# A nanobody against a fungal MD-2-related lipid-recognition domain

How does a binder grip a surface that offers so little grease? This site, on an MD-2-related lipid-recognition domain-containing protein from Mortierellaceae, mixes threonines and charged groups with a few aliphatic side chains. Polar groups that lose their water on binding need new partners.

Target sequence: MSFISGQIVPSPNAAGASHIGPNSRIEIHLNDVSLQDAPSTLLAEGIVITGPSSQLSFPIPFCLTYDHHRVEERFSYSISVRVTDLSPTKKDQLTWITTTRCSVLNCGNPKSDINVTVDPIVGDQ

Starting nanobody: DVQLQASGGGSVQAGGSLRLSCVASQNISSFFSLGWYRQVPGSQRERVALIAPDYTLYAGSVEGRFTISRDNAKNSIYLQMNNLKPEDSAVYYCRASNDRDYWGQGTQVTVSS

Predicted complex (target, then binder):
Amino acid sequence: MSFISGQIVPSPNAAGASHIGPNSRIEIHLNDVSLQDAPSTLLAEGIVITGPSSQLSFPIPFCLTYDHHRVEERFSYSISVRVTDLSPTKKDQLTWITTTRCSVLNCGNPKSDINVTVDPIVGDQ
Amino acid sequence: DVQLQASGGGSVQAGGSLRLSCVASQNISSFFSLGWYRQVPGSQRERVALIAPDYTLYAGSVEGRFTISRDNAKNSIYLQMNNLKPEDSAVYYCRASNDRDYWGQGTQVTVSS
Repeated sequence: MSFISGQIVPSPNAAGASHIGPNSRIEIHLNDVSLQDAPSTLLAEGIVITGPSSQLSFPIPFCLTYDHHRVEERFSYSISVRVTDLSPTKKDQLTWITTTRCSVLNCGNPKSDINVTVDPIVGDQ
Repeated sequence: DVQLQASGGGSVQAGGSLRLSCVASQNISSFFSLGWYRQVPGSQRERVALIAPDYTLYAGSVEGRFTISRDNAKNSIYLQMNNLKPEDSAVYYCRASNDRDYWGQGTQVTVSS
């Protein structure tokens, strides 16, 4: 098993955002993104949950374990993050997402101290 | 450098439909996310629809009425807009993003009551 690590940070356009709020499910995915048009293949996943009276201030650290034998040198890999609301009234609505590629592992890309930028999803607009 | 050409805007009465198109100068399969945004003068640009490998999402105000789609063979991104309302009037911009953002020039949509 190998590790990939870094932190989740708000995008520059989300200036002033300090935290991911209560009742949140934060999913961190390591994906094989080599195939155009096809869904990515999940290599590793981390899940962090904030309860009703807790929150996580940015930057939010993560560390994923993955099977390095599943990594092929010629393939492309990325980290993606999605955050969903767990409250009963907003069940499973996305609140933060990655909208840009965060390349990792191969082709000179990092495996540690990775900044994964997330964008907020503005309310019910 | 990537260029995006938006088209399909126009004037329509409320309840009508329009289909926006955006043609990319490069293979759209190379982008992480593709989307449509809109802007009314004096306001911030707002996300209307976004498609990425792990999600498709819509602004709440357009959900059920608008559909984003892509055609990789034509390097094109579409927004089908049904049951249009006057508040949908805006300049619509397509966006393609990998580790950088690329924006179309915009196409005007005007919905009259």

All structures and changes in binding described here are computed, and none is measured. Numbering runs sequentially along each chain rather than following an antibody scheme. Each variant makes its swaps in the incumbent, the best binder so far, and is compared with it.

## The target's stretch from Thr98 to Ser103

Binder Asp99, in CDR3, only grazes target Arg101. Could D99E give a tighter predicted hold?

Result: Yes, a tighter hold is predicted, and Glu99 joins the incumbent. It lies against target Arg101 and hydrogen-bonds to Ser103, probably because the extra methylene extends its reach.

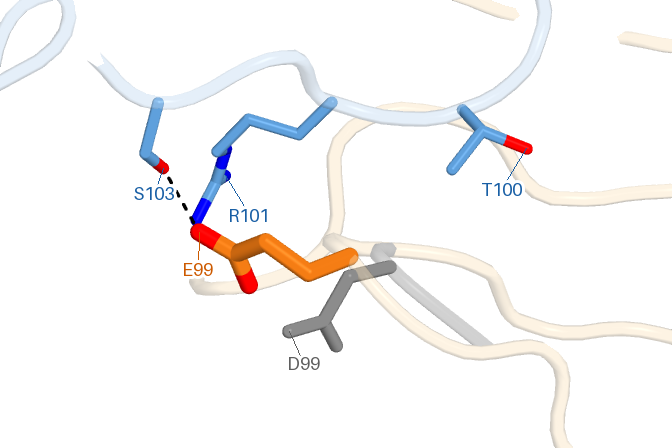
D99E beside target Thr100, Arg101 and Ser103, with the old side chain gray, the new one orange and target residues blue. In every panel, a dashed line is a polar contact in that particular model; only those that persist from model to model count as bonds in the text.

Binder Phe32, in CDR1, rests on target Thr98 through Arg101, while CDR2's Asp54 brushes target Ser40 and Arg82. In which direction does F32D+D54A push predicted binding?

Result: Sharply downward, with no reliable pose. Trading a broad ring for a small acid is a plausible cause, though the swaps are not separated.

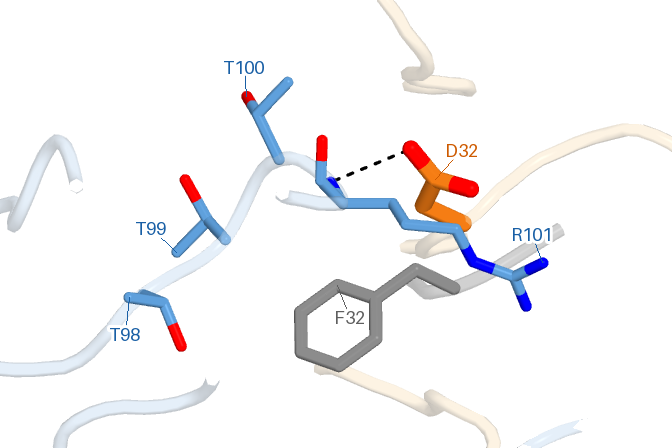
F32D beside target Thr98, Thr99, Thr100 and Arg101.

Binder Glu99 contacts target Arg101 and Ser103. What is the verdict on E99S?

Result: Highly detrimental in the model, which finds no convincing pose. Serine presumably lacks both the reach and the charge this spot favors.

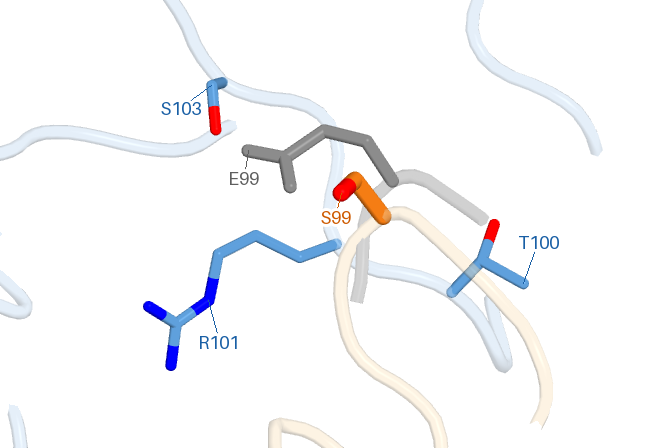
E99S beside target Thr100, Arg101 and Ser103.

Binder Ser30 in CDR1 and Asn98 in CDR3 both hydrogen-bond through their backbones to target Arg101. Does S30D+N98D improve predicted binding?

Result: Yes, and both swaps are kept. The backbone bonds persist, and binder Glu99 gains a salt bridge to that arginine. More negative charge nearby may help, but neither swap can be credited alone.

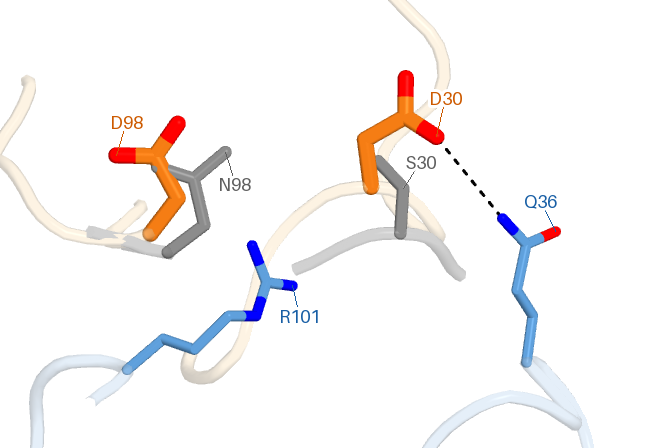
S30D+N98D near target Gln36 and Arg101.

## The threonines and the neighboring aliphatic patch

Binder Phe32 now covers target Thr99 through Arg101. CDR2's Tyr55 leans on target Ile97 and hydrogen-bonds to the Thr98 backbone. Which way does F32Y+Y55L shift affinity?

Result: Upward; predicted affinity rises, and both swaps carry forward. Binder Tyr32 retains the ring's packing and adds a hydrogen bond to target Thr98. Leu55 nestles against target Arg82, Leu94 and Ile97, although binder Leu50 eases off target Thr99. Either the new hydroxyl or the wider packing could explain the gain.

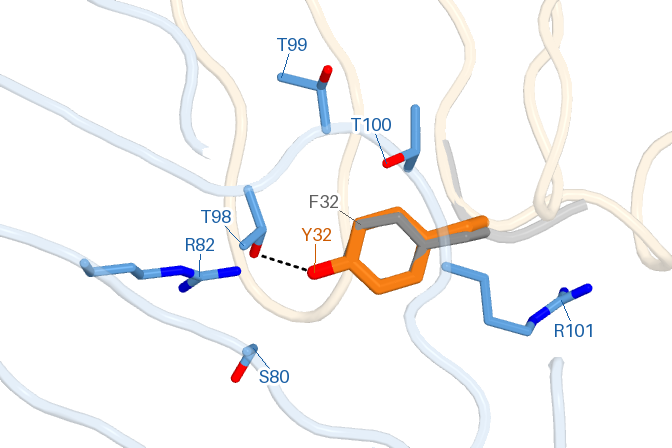
F32Y among target Ser80, Arg82 and Thr98 through Arg101.

In CDR3, binder Arg95 hydrogen-bonds to target Thr99, and Glu99 engages target Arg101 and Ser103. Could R95H+E99D tighten the predicted hold?

Result: No, the modelled hold is much looser. Neither new residue keeps a lasting contact, probably because both are shorter. Asp99 has already fared worse than glutamate, so His95's share is unclear.

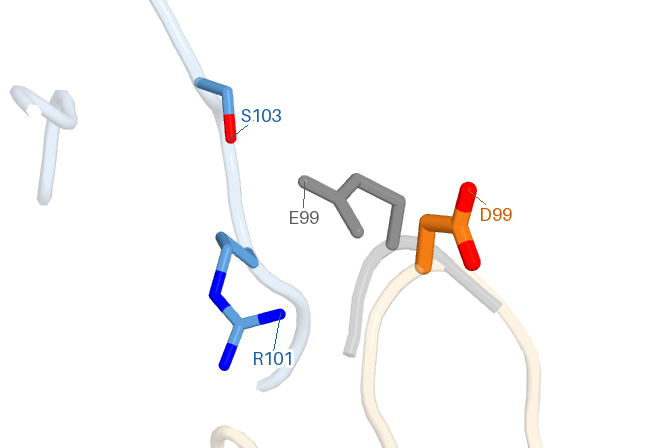
E99D beside target Arg101 and Ser103.

Binder Leu57, in CDR2, skims target Leu94, Ile97 and Ile121. In which direction does L57N push computed binding?

Result: Downward. Asn57 still skims target Leu94 and Ile121, but binder Leu55 loses its packing on target Ile97, while binder Ser33 and Leu50 settle against target Thr99. A polar amide probably suits this oily patch poorly.

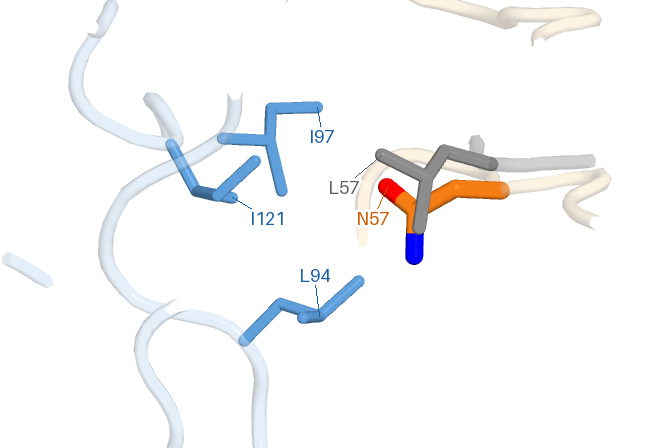
L57N beside target Leu94, Ile97 and Ile121.

## Beside target Thr100

Binder Asp101, in CDR3, makes only glancing contact with target Thr100. What is the verdict on D101I?

Result: Beneficial by prediction, so Ile101 enters the incumbent. It packs against target Thr100, as does binder Ser97, which also gains a hydrogen bond to the target's Thr99 backbone. Threonine's methyl group likely makes a better partner for a compact hydrocarbon than for an acid.

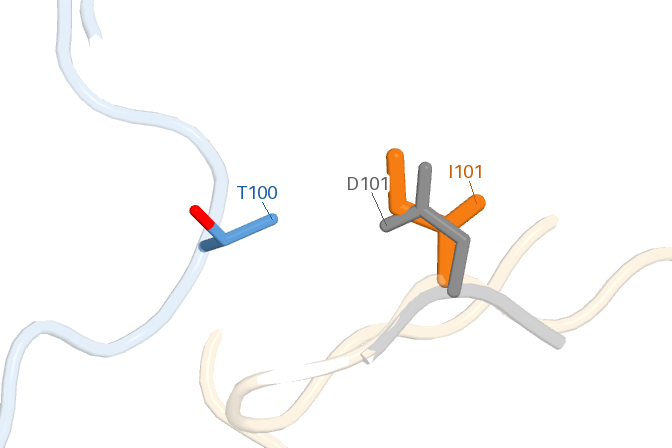
D101I beside target Thr100.

Binder Ile101 sits against target Thr100. Does I101F improve predicted binding?

Result: No, it makes it worse. Phenylalanine packs on the same threonine, so the contacts do not explain the drop. A flat ring may fit less well than a branched chain.

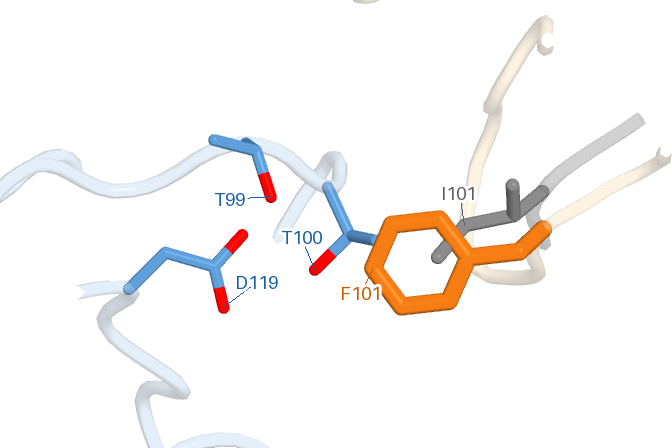
I101F near target Thr99, Thr100 and Asp119.

## CDR1 and the surroundings of target Arg101

Binder Asp30 hydrogen-bonds to target Gln36 and, through its backbone, to Arg101, which binder Phe31 touches lightly. Which way does D30I+F31W shift affinity?

Result: Downward; predicted affinity drops steeply. Ile30 meets target Gln36 through Ala38, and Trp31 meets target Val33, Leu35, Pro39 and Ser40, each with hydrogen bonding to the target's backbone. However, binder Tyr32 loses its bond to target Thr98, and binder Pro53 its backbone bond to target Arg82. The new contacts seem to pull the binder off better ones.

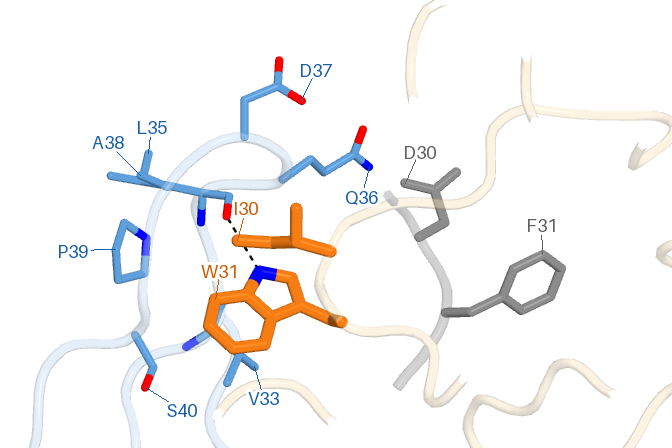
D30I+F31W near target Val33 and Leu35 through Ser40, with the old binder laid onto the new pose.

Binder Tyr32 bonds to target Thr98 and covers Thr99 through Arg101, while binder Leu57 rests on target Ile121. Could Y32R+L57V give a tighter predicted hold?

Result: No, a far looser one is predicted, in a different pose. Arg32 touches target Thr99 and forms a salt bridge with Asp119, and Val57 lies on target Arg82 and Leu94. The new ion pair apparently cannot make up for the original fit.

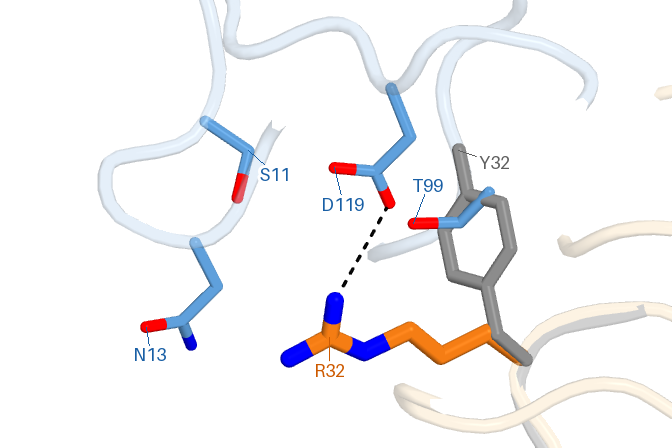
Y32R near target Ser11, Asn13, Thr99 and Asp119, with the old binder laid onto the new pose.

Binder Glu99 has a salt bridge to target Arg101 and a hydrogen bond to Ser103. In which direction does E99W push modelled binding?

Result: Downward. Tryptophan merely brushes target Thr100 and Arg101, and both polar links vanish. Bulk seems a poor substitute for a well-placed carboxylate.

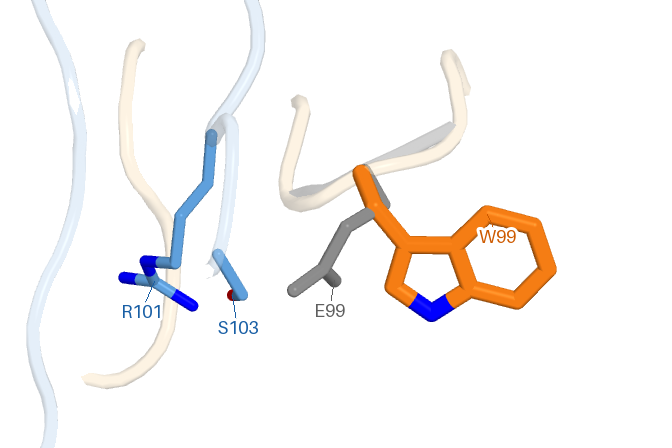
E99W beside target Arg101 and Ser103.

Binder Tyr32 spans target Thr98 through Arg101. What is the verdict on Y32R alone?

Result: Strongly detrimental by prediction, with no dependable pose, so the arginine does harm even without L57V. It gives up the flat ring and may repel target Arg101.

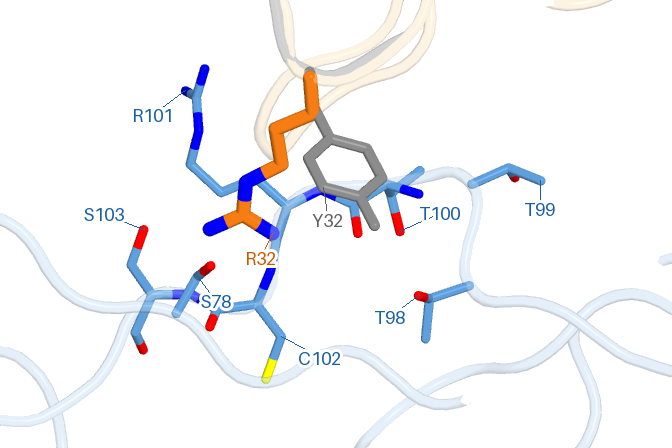
Y32R near target Ser78 and Thr98 through Ser103, with the variant laid onto the earlier design's pose.

Binder Tyr32 and Glu99 both contact target Arg101, and hydrogen-bond to target Thr98 and Ser103 respectively. Does Y32Q+E99Q improve predicted binding?

Result: No, it becomes much worse, and the pose is uncertain. Glutamine can hydrogen-bond but supplies neither ring nor charge, and either loss could be responsible.

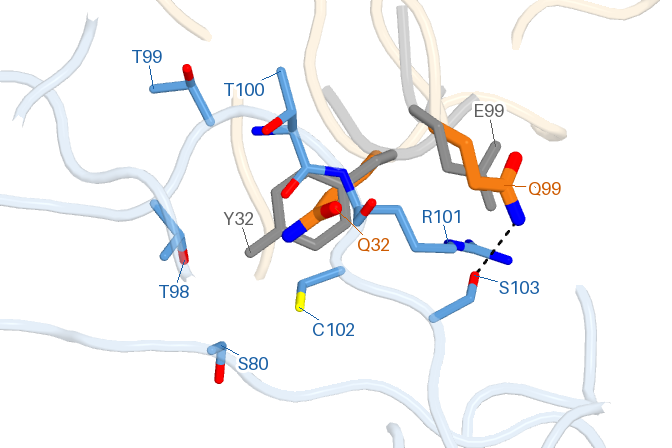
Y32Q+E99Q near target Ser80 and Thr98 through Ser103.

## CDR2 over target Ile97

Binder Leu50 has only slight contact with target Ile97 and Thr99. Which way does L50G shift affinity?

Result: Downward; predicted affinity falls a long way. Glycine makes no sustained contact, but losing so light a touch hardly explains the drop. The leucine may support neighboring binder side chains or stiffen CDR2.

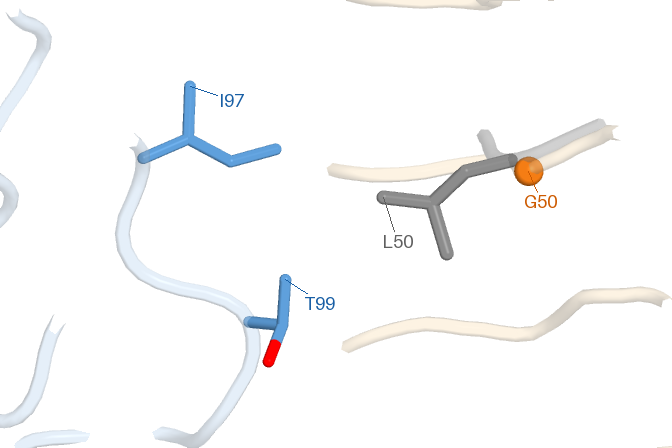
L50G beside target Ile97 and Thr99.

Binder Leu55 fits against target Arg82, Leu94 and Ile97. CDR3's Ser97 touches target Thr100 and bonds to the Thr99 backbone. Could L55K+S97T tighten the predicted hold?

Result: No, the computed hold loosens. Binder Thr97 preserves the serine's contacts, but Lys55 keeps only target Leu94. Binder Pro53 loses its bond to target Arg82, while framework Arg47 gains a salt bridge to target Asp124. Lysine's charge near that target arginine is the likelier culprit, though it is not tested alone.

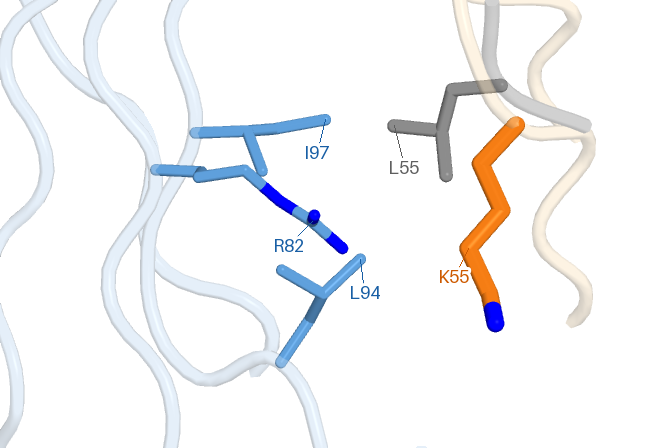
L55K beside target Arg82, Leu94 and Ile97.

## The whole interface

The best design carries S30D+F32Y+Y55L+N98D+D99E+D101I. It has a confidently modelled interface and is predicted to bind far better than the start.

Final nanobody: DVQLQASGGGSVQAGGSLRLSCVASQNISDFYSLGWYRQVPGSQRERVALIAPDLTLYAGSVEGRFTISRDNAKNSIYLQMNNLKPEDSAVYYCRASDERIYWGQGTQVTVSS

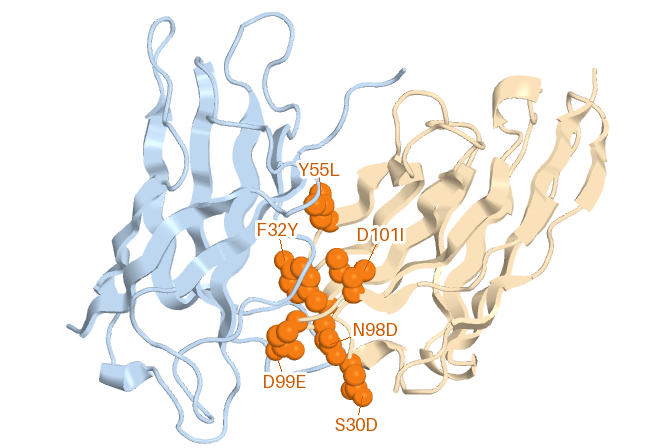
The final complex, with the target pale blue, the binder pale orange and side chains that differ from the start as orange spheres.

What does this target want? The predictions favor a binder centered on the target's Thr98 through Arg101. An aromatic ring at binder position 32 covers this stretch, with tyrosine adding a hydrogen bond, while binder Ser33, Arg95 and Ser97 bond to target Thr99. Binder position 99 needs glutamate's length and charge to engage target Arg101 and Ser103, and aspartates at binder positions 30 and 98 are favored as a pair.

Around this polar core, the predictions favor aliphatic side chains on the binder: isoleucine at 101 against target Thr100, leucines at 55 and 57 on the patch of target Leu94, Ile97 and Ile121, and leucine at 50 despite its light contact.

They argue against removing the binder's ring at 32, shortening or neutralizing its Glu99, putting a ring at 101, or bringing polar side chains onto the aliphatic patch. New contacts are also best avoided when they cost the binder its seat on the threonines.